The target was a flavodoxin-like domain-containing protein from Archaea.

Target sequence: METLITYDSAKGDAGKVAKAICSGIKQMGFTDVNCKAADKVTAADLQRADVWIMGSPSGFLAGRRIIKVIGGAPRDSNVKGFAFDTRLPGANIGPSEKIAMAMSAKGVDVMGKTYFSLGPGNALIEGEEELAVAYGRNLVNRFR

Starting nanobody, numbered sequentially along the chain: EVQLVESGGGLVQAGGSLRLSCVASGITFSDKRMAWYRQPPGNERDWVATIESKLTAYADSVKGRFTVSRDNAKNTLYLQMNSLEPEDTATYYCWDDEYAIWGQGTLVTVSS

Folding the sequences together gives this model.
């Protein structure tokens, strides 16, 4: 089982979340995890992965880089997908919705969406990084 | 109007246990993020525990001693606190991330 985790590097700590999720998955013994910024993802990365975990911070044109990565992939109904975003408290929705829709349009089995909260300066609030690690540990239960 | 009301605080000896409750009104609980924070006397608010859906996370200082849970039918968030230490003395606050609101707080005092 090979997992691709990718994120938009824009302000809003999606990279920090992606790395925390990666750490949580590895803690469960799943070491075939490739965590890359969206601009480093190759077509080979997308084709090798059995699991896609993709996320973006909220903001102007949020999710567009991730949606572009998905758009460049061939259709594949054997991939399981998870979307995440980072957002300010009180926000009802974020780019994970559009990311999940783009995955679904490619035939990906979208298994879940989640978010993590930002505070001042578009940085994760205290406790969110630990929650992202816990999310990664729990996520492996859905790989099977 | 949305309100969070904490209760269950009090004076307890070291090694003791308390269960805090946070009751929401004006909303229906969901799987969305809620948390407990605490403010020791003369200090800033510190994160204690977060719950989203069934997923939980804890500050290192309380891991293994505190448990966060919720009962959506009762619109109530809980914090079970075991093996209390004097350093746990603080006003404990409930936080609802969806509405970005705090409760009024409940005081816990742990005596040696």
């Amino acid at each position: 089982m090979e997992t691709l985790i990718t994120y938009d590097s824009a302000k809003g700590d999606a990279g920090k979340v992606a790395k925390a999720i990666c750490s949580g998955i590895k803690q469960m013994g799943f070491t075939d995890v490739n965590c890359k910024a969206a601009d480093k993802v190759t077509a080979a990365d997308l084709q090798r992965a059995d699991v896609w975990i993709m996320g973006s911070p909220s903001g102007f044109l949020a999710g567009r880089r991730i949606i572009k990565v998905i758009g460049g992939a061939p259709r594949d109904s054997n991939v399981k997908g998870f979307a995440f975003d980072t957002r300010l408290p009180g926000a009802n929705i974020g780019p994970s919705e559009k990311i999940a829709m783009a995955m679904s349009a490619k035939g990906v089995d979208v298994m879940g969406k989640t978010y993590f909260s930002l505070g001042p300066g578009n940085a994760l609030i205290e406790g969110e990084e630990e929650l992202a690690v816990a999310y990664g540990r729990n996520l492996v239960n859905r790989f099977r | 109007e949305v309100q969070l009301v904490e209760s269950g605080g009090g004076l307890v000896q070291a090694g003791g246990s308390l269960r805090l409750s946070c009751v929401a009104s004006g909303i229906t609980f969901s799987d969305k993020r809620m948390a407990w924070y605490r403010q020791p006397p003369g200090n800033e608010r510190d994160w204690v525990a977060t719950i989203e859906s069934k997923l939980t996370a804890y500050a290192d200082s309380v891991k293994g001693r505190f448990t966060v849970s919720r009962d959506n039918a009762k619109n109530t968030l809980y914090l079970q606190m075991n093996s209390l230490e004097p350093e746990d003395t603080a006003t404990y606050y409930c936080w609802d991330d969806e509405y970005a609101i705090w409760g009024q707080g409940t005081l816990v005092t742990v005596s040696s």

The structures and binding effects described here, however plausible, were computed rather than measured.

## Round 1: Position 57

The variant with Ala57 to Ile, in the binder's CDR2 loop, was predicted to lose affinity. The mutation replaced a methyl group with a bulky, branched side chain. Neither the starting nanobody nor the variant could be placed reliably on the target, so there were no contacts to explain the loss. The starting design remained the parent sequence, the best so far and the basis for the next round.

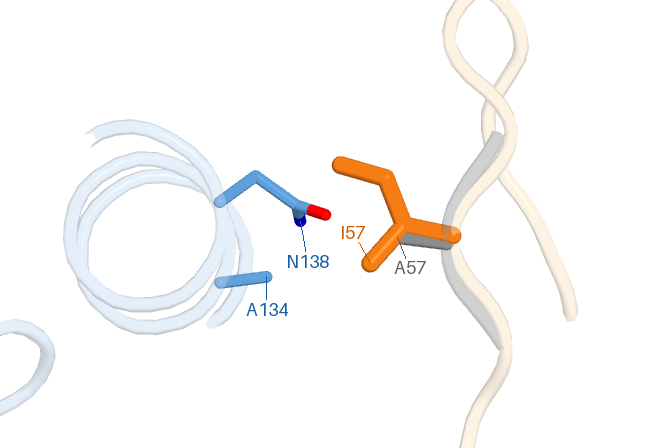
Ala57 to Ile near target Ala134 and Asn138, with the old binder laid onto the new pose, the old side chain gray, the new one orange and target residues blue. The close-ups each come from a single predicted structure, whose polar contacts are dashed; some don't hold up in repeat predictions, and the text doesn't count them.

## Round 2: Positions 55, 97 and 100

With Leu55 to Ile in CDR2, plus Asp97 to Phe and Ala100 to Gln in CDR3, affinity was estimated to be higher than that of the parent sequence. A well-defined complex now emerged. Binder Ile55 rested against Ala134, Tyr135 and Asn138 on a target helix, while Phe97 met target Ile125 and Gln100 met target Pro89, both in loops.

Trading a charged aspartate for an aromatic ring plausibly suited the nonpolar Ile125, and glutamine offered more reach than alanine. The mutations arrived together, however, so none could take the credit alone. All three were carried forward.

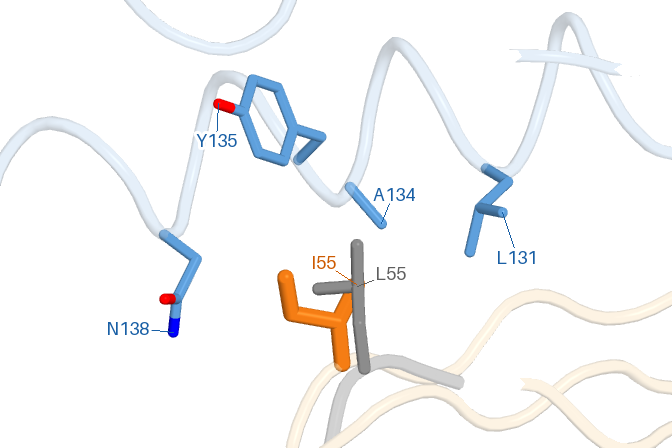
Leu55 to Ile, with target Leu131, Ala134, Tyr135 and Asn138.

## Round 3: Position 50

Swapping Thr50 to Asn in CDR2 was predicted to leave the nanobody a far weaker binder. Thr50 had lain against target Leu131, and the variant had no dependable binding geometry. Asparagine lacks threonine's methyl group and ends in a polar amide, probably a poorer neighbor for a leucine. The parent sequence was kept.

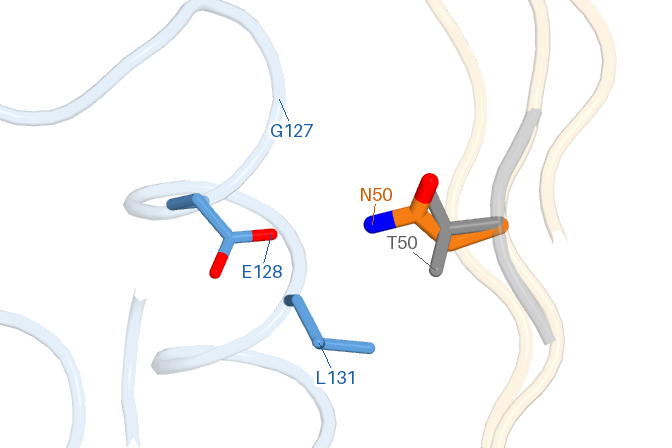
Thr50 to Asn, laid onto the earlier design's pose, with target Gly127, Glu128 and Leu131.

## Round 4: Position 50 again

Following Thr50 to Val, the binder was expected to bind much less tightly than the parent sequence. The defined pose, including the contact with target Leu131, was again lost. Valine has nearly the shape of threonine, with a methyl in place of the hydroxyl, and would ordinarily suit a leucine neighbor. The hydroxyl may have mattered in this background, but the contacts did not show how. Thr50 stayed.

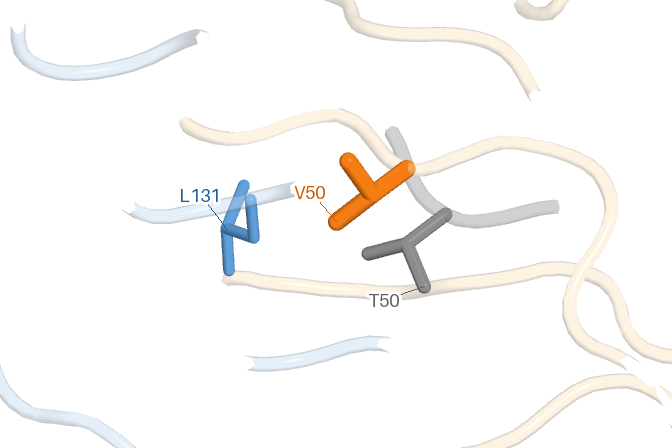
Thr50 to Val, with target Leu131.

## Round 5: Positions 33, 57 and 97

The form carrying Arg33 to Gly in CDR1, Ala57 to Gly and Phe97 to Leu was modelled as gripping the target far less tightly. In the parent sequence, Arg33 formed a salt bridge with target Glu128, hydrogen-bonded to the backbone of Tyr115, and leaned on Tyr115 and Leu131. Binder Ala57 sat against target Glu130 and Leu131, and Phe97 against target Ile125.

The variant found no convincing position on the target. Losing the arginine's interactions was a likely cause, although the smaller residues at 57 and 97 could also have contributed. The mutations were discarded.

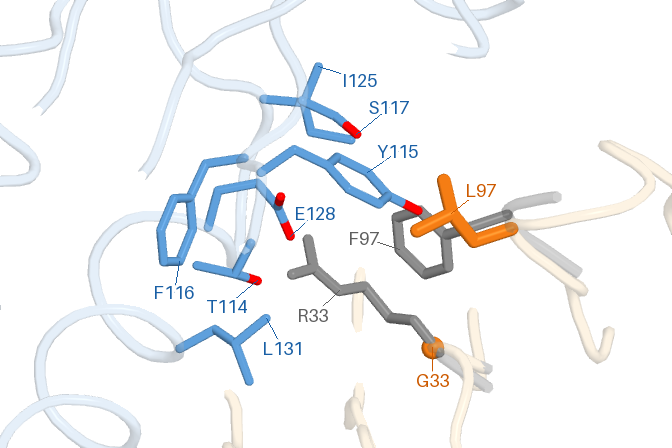
Phe97 to Leu and Arg33 to Gly, laid onto the earlier design's pose, with target residues including Tyr115, Ile125, Glu128 and Leu131.

## Round 6: Positions 33 and 57

When Arg33 to Tyr and Ala57 to Val were introduced, the prediction was much looser binding. No reliable complex remained. Tyrosine can pack and donate a hydrogen bond, but it has no positive charge to pair with target Glu128. Valine may also have crowded the spot where alanine met target Glu130 and Leu131. The two effects could not be separated, and the parent sequence stood.

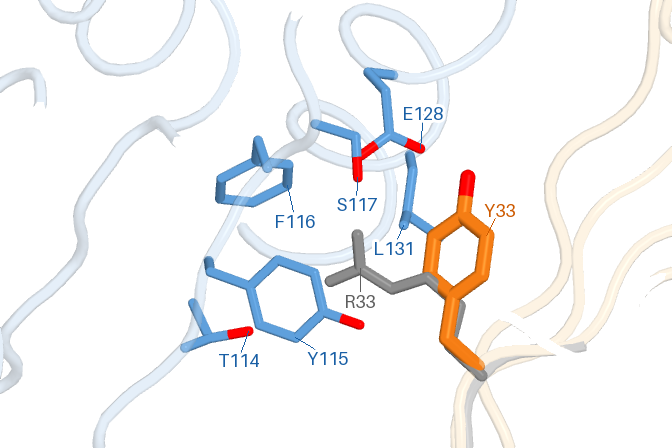
Arg33 to Tyr, laid onto the earlier design's pose, with target residues including Thr114, Tyr115, Glu128 and Leu131.

## Round 7: Positions 33 and 55

The variant with Arg33 to Trp and Ile55 to Glu suffered a large loss of predicted affinity. Its placement on the target became uncertain. Tryptophan supplied bulk but could not replace the salt bridge to target Glu128, while glutamate put a charge where isoleucine had covered the uncharged target residues Ala134, Tyr135 and Asn138. Either mismatch could have been costly, and neither mutation was kept.

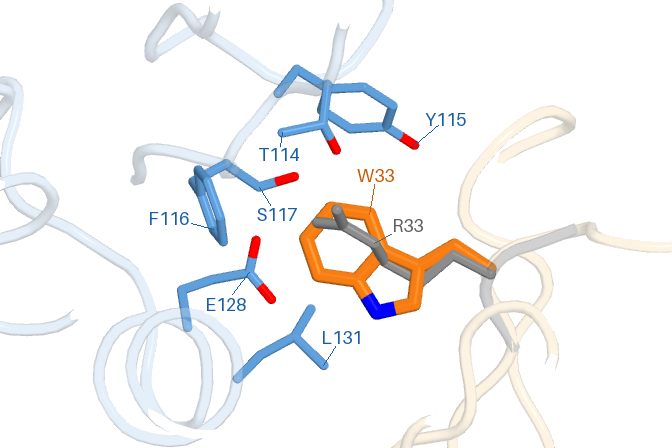
Arg33 to Trp, laid onto the earlier design's pose, with target residues including Tyr115, Ser117, Glu128 and Leu131.

## Round 8: Position 56

With Thr56 to Leu in CDR2, affinity was estimated to be far higher than that of the parent sequence. Threonine had only grazed target Ala134, and leucine brushed both Ala134 and Arg137. A longer nonpolar side chain may have covered a little more of the helix or steadied the loop between binder Ile55 and Ala57, but such light contacts did not explain so large a gain. Leu56 joined the parent sequence.

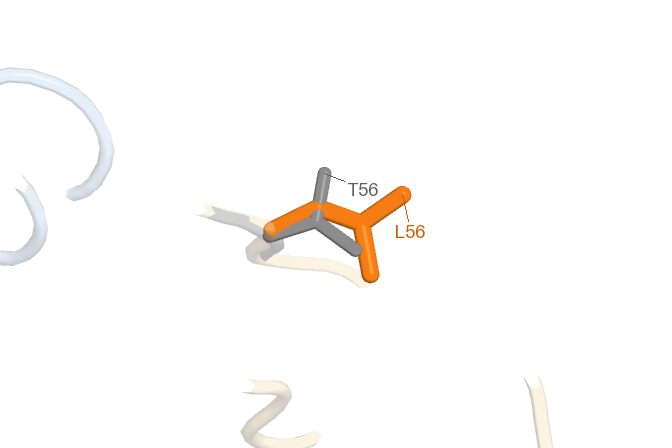
Thr56 to Leu, with no target residue close enough to be drawn.

## Round 9: Position 29

Swapping Phe29 to Ile in CDR1 was predicted to leave the nanobody about as good a binder as before. Neither side chain made a lasting contact with the target, which probably explained why exchanging one hydrophobic residue for another mattered little. The parent sequence retained Phe29.

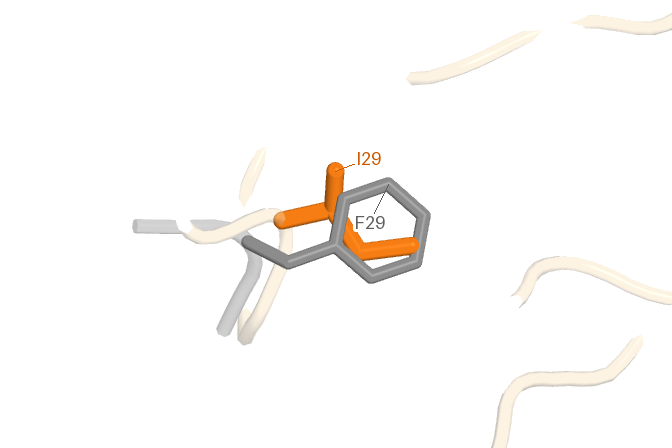
Phe29 to Ile, with no target residue near enough to appear.

## Round 10: Positions 52 and 54

Following Glu52 to Asp and Lys54 to Asp, both in CDR2, the binder was expected to bind more tightly. Glu52 had only skimmed target Thr114, Tyr115 and Leu131, whereas the shorter Asp52 settled against Leu131. Lys54 had no consistent partner, and Asp54 lightly touched target Asn138.

Neither aspartate formed a salt bridge with the target, so a better fit of the loop seemed a likelier explanation than direct charge pairing. Their separate contributions were unknown, and both entered the parent sequence.

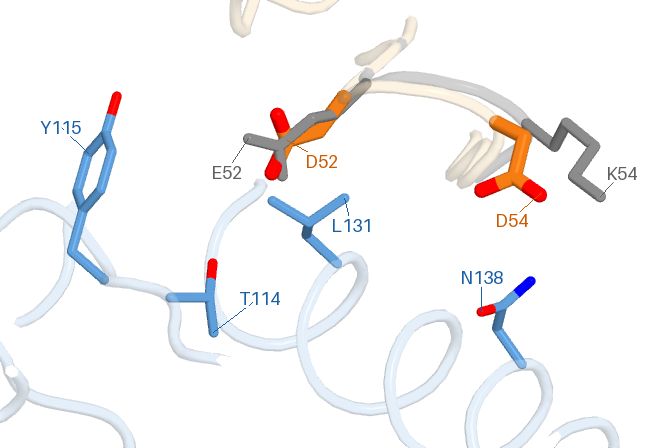
Glu52 to Asp and Lys54 to Asp, with target Thr114, Tyr115, Leu131 and Asn138.

## Round 11: Positions 50, 97 and 100

The form with Thr50 to Val, Phe97 to Tyr and Gln100 to Met was computed to grip the target less tightly. Val50 preserved the contact with target Leu131, showing that valine here was compatible with a defined pose in this background. Met100, like Gln100, lay against target Pro89 and Gly90.

Binder Phe97 by now rested on target Ser117 and Glu128, and tyrosine exchanged that packing for a hydrogen bond to Glu128. Elsewhere, binder Ala57 lost its contact with target Leu131. A new hydrogen bond has to repay the cost of removing water from both partners, and this one may not have offset the lost packing. The parent sequence was unchanged.

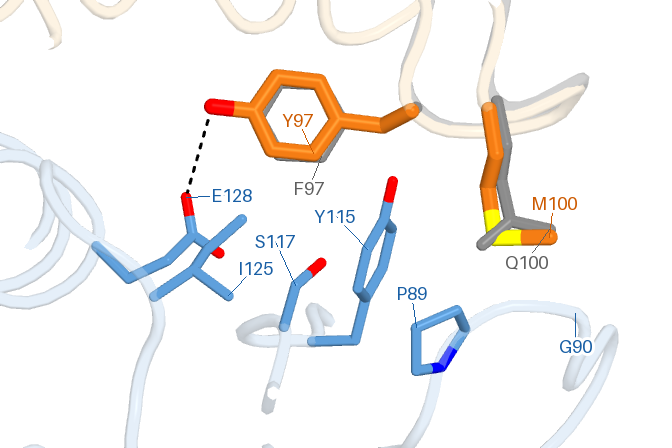
Phe97 to Tyr and Gln100 to Met, with target residues including Pro89, Gly90, Ser117 and Glu128.

## Round 12: Positions 29, 31 and 53

Introducing Phe29 to Ile and Asp31 to Gly in CDR1, with Ser53 to Gly in CDR2, gave roughly steady predicted binding. None of these positions engaged the target consistently before or after, a reminder that a residue can belong to a CDR without belonging to the interface. The mutations were not carried forward.

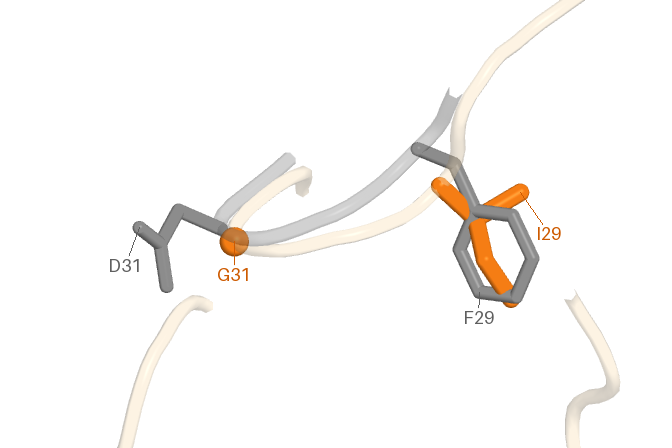
Phe29 to Ile and Asp31 to Gly, with no target residue close enough to be drawn.

## Round 13: Positions 33, 56 and 100

The variant with Arg33 to Gln, Leu56 to Trp and Gln100 to Tyr was predicted to lose a great deal of affinity. It could no longer be placed with confidence. In the parent sequence, Arg33 had kept its earlier interactions and added a hydrogen bond to target Thr114. Glutamine can form hydrogen bonds, but it is shorter and neutral.

The large rings at binder positions 56 and 100 may also have fitted poorly, the first beside target Ala134 and Arg137, the second beside Pro89 and Gly90. All three mutations were dropped.

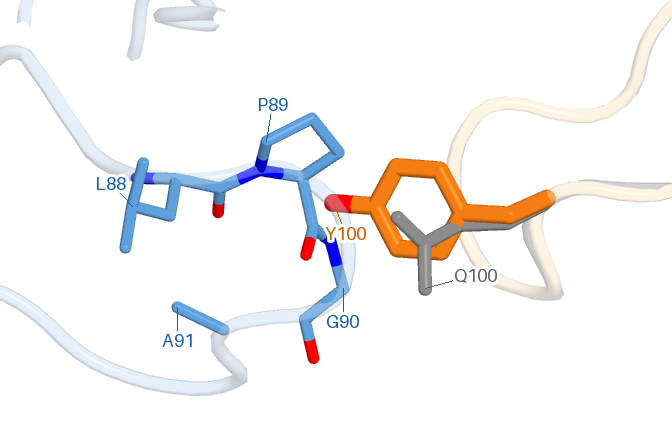
Gln100 to Tyr, laid onto the earlier design's pose, with target Leu88, Pro89, Gly90 and Ala91.

## Round 14: Position 29 again

With Phe29 to Ile alone, now in the background containing Asp52 and Asp54, affinity was estimated to be close to that of the parent sequence. As in round 9, neither residue had a stable target contact, and Phe29 was retained.

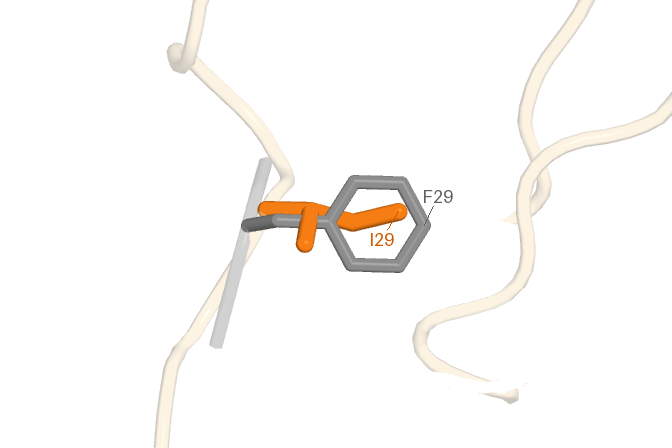
Phe29 to Ile, with no target residue within drawing distance.

## Round 15: Positions 55, 56 and 57

Swapping Ile55 to Asn, Leu56 to Glu and Ala57 to Leu was predicted to leave a far weaker binder. In the parent sequence, this nonpolar stretch ran along the target helix from Glu130 to Asn138, whereas the variant had no trustworthy pose. Polar side chains at 55 and 56 probably weakened the hydrophobic contact, and leucine at 57 may have been too large beside target Glu130 and Leu131. The parent sequence was kept.

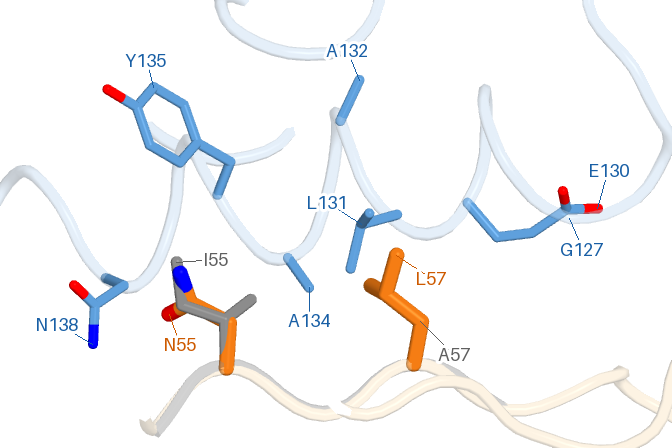
Ala57 to Leu and Ile55 to Asn, laid onto the earlier design's pose, with target residues including Glu130, Leu131, Ala134, Tyr135 and Asn138.

## What the predictions favored

The best design overall came from round 10 and carried Glu52 to Asp, Lys54 to Asp, Leu55 to Ile, Thr56 to Leu, Asp97 to Phe and Ala100 to Gln. It had a confidently modelled interface and was predicted to bind far better than the starting nanobody.

Final sequence: EVQLVESGGGLVQAGGSLRLSCVASGITFSDKRMAWYRQPPGNERDWVATIDSDILAYADSVKGRFTVSRDNAKNTLYLQMNSLEPEDTATYYCWDFEYQIWGQGTLVTVSS

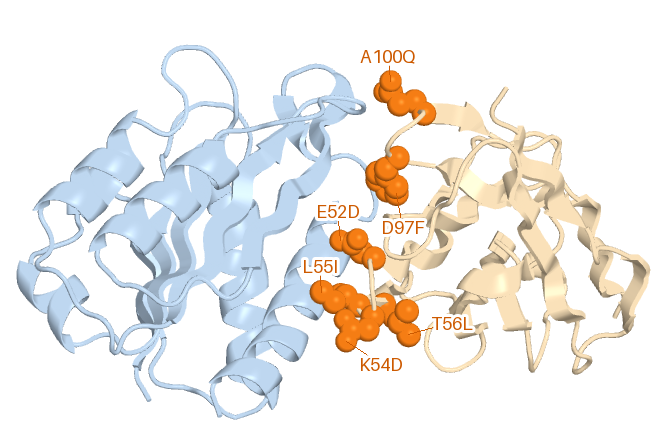
The whole final complex, with the target pale blue, the binder pale orange and side chains that differ from the start as orange spheres.

The modelled interface centered on target Leu131, surrounded by binder Arg33, Thr50, Asp52 and Ala57. The predictions favored a long, positive side chain at 33, able to pair with target Glu128 and hydrogen-bond to the strand at Thr114 and Tyr115. They preferred threonine at 50 and a small alanine at 57, with nonpolar Ile55 and Leu56 along the helix. Leu56 was the only gain traced to a single mutation, while the aspartates at 52 and 54 were favored as a pair.

In CDR3, the favored designs had a nonpolar ring at 97, against target Ser117 and Glu128, and glutamine at 100, against target Pro89 and Gly90. In the binder's framework, Trp47 made a backbone hydrogen bond to target Glu126 and lay over Glu126, Gly127 and Glu130, while Asp46 sat near the like charge of Glu126. Neither framework position was varied.

The predictions argued against replacing Arg33 or Thr50, enlarging Ala57, or making positions 55 and 56 polar, although the evidence on Arg33 and on those polar substitutions came only from combined mutations. The mutations tried at 29, 31 and 53 made little predicted difference.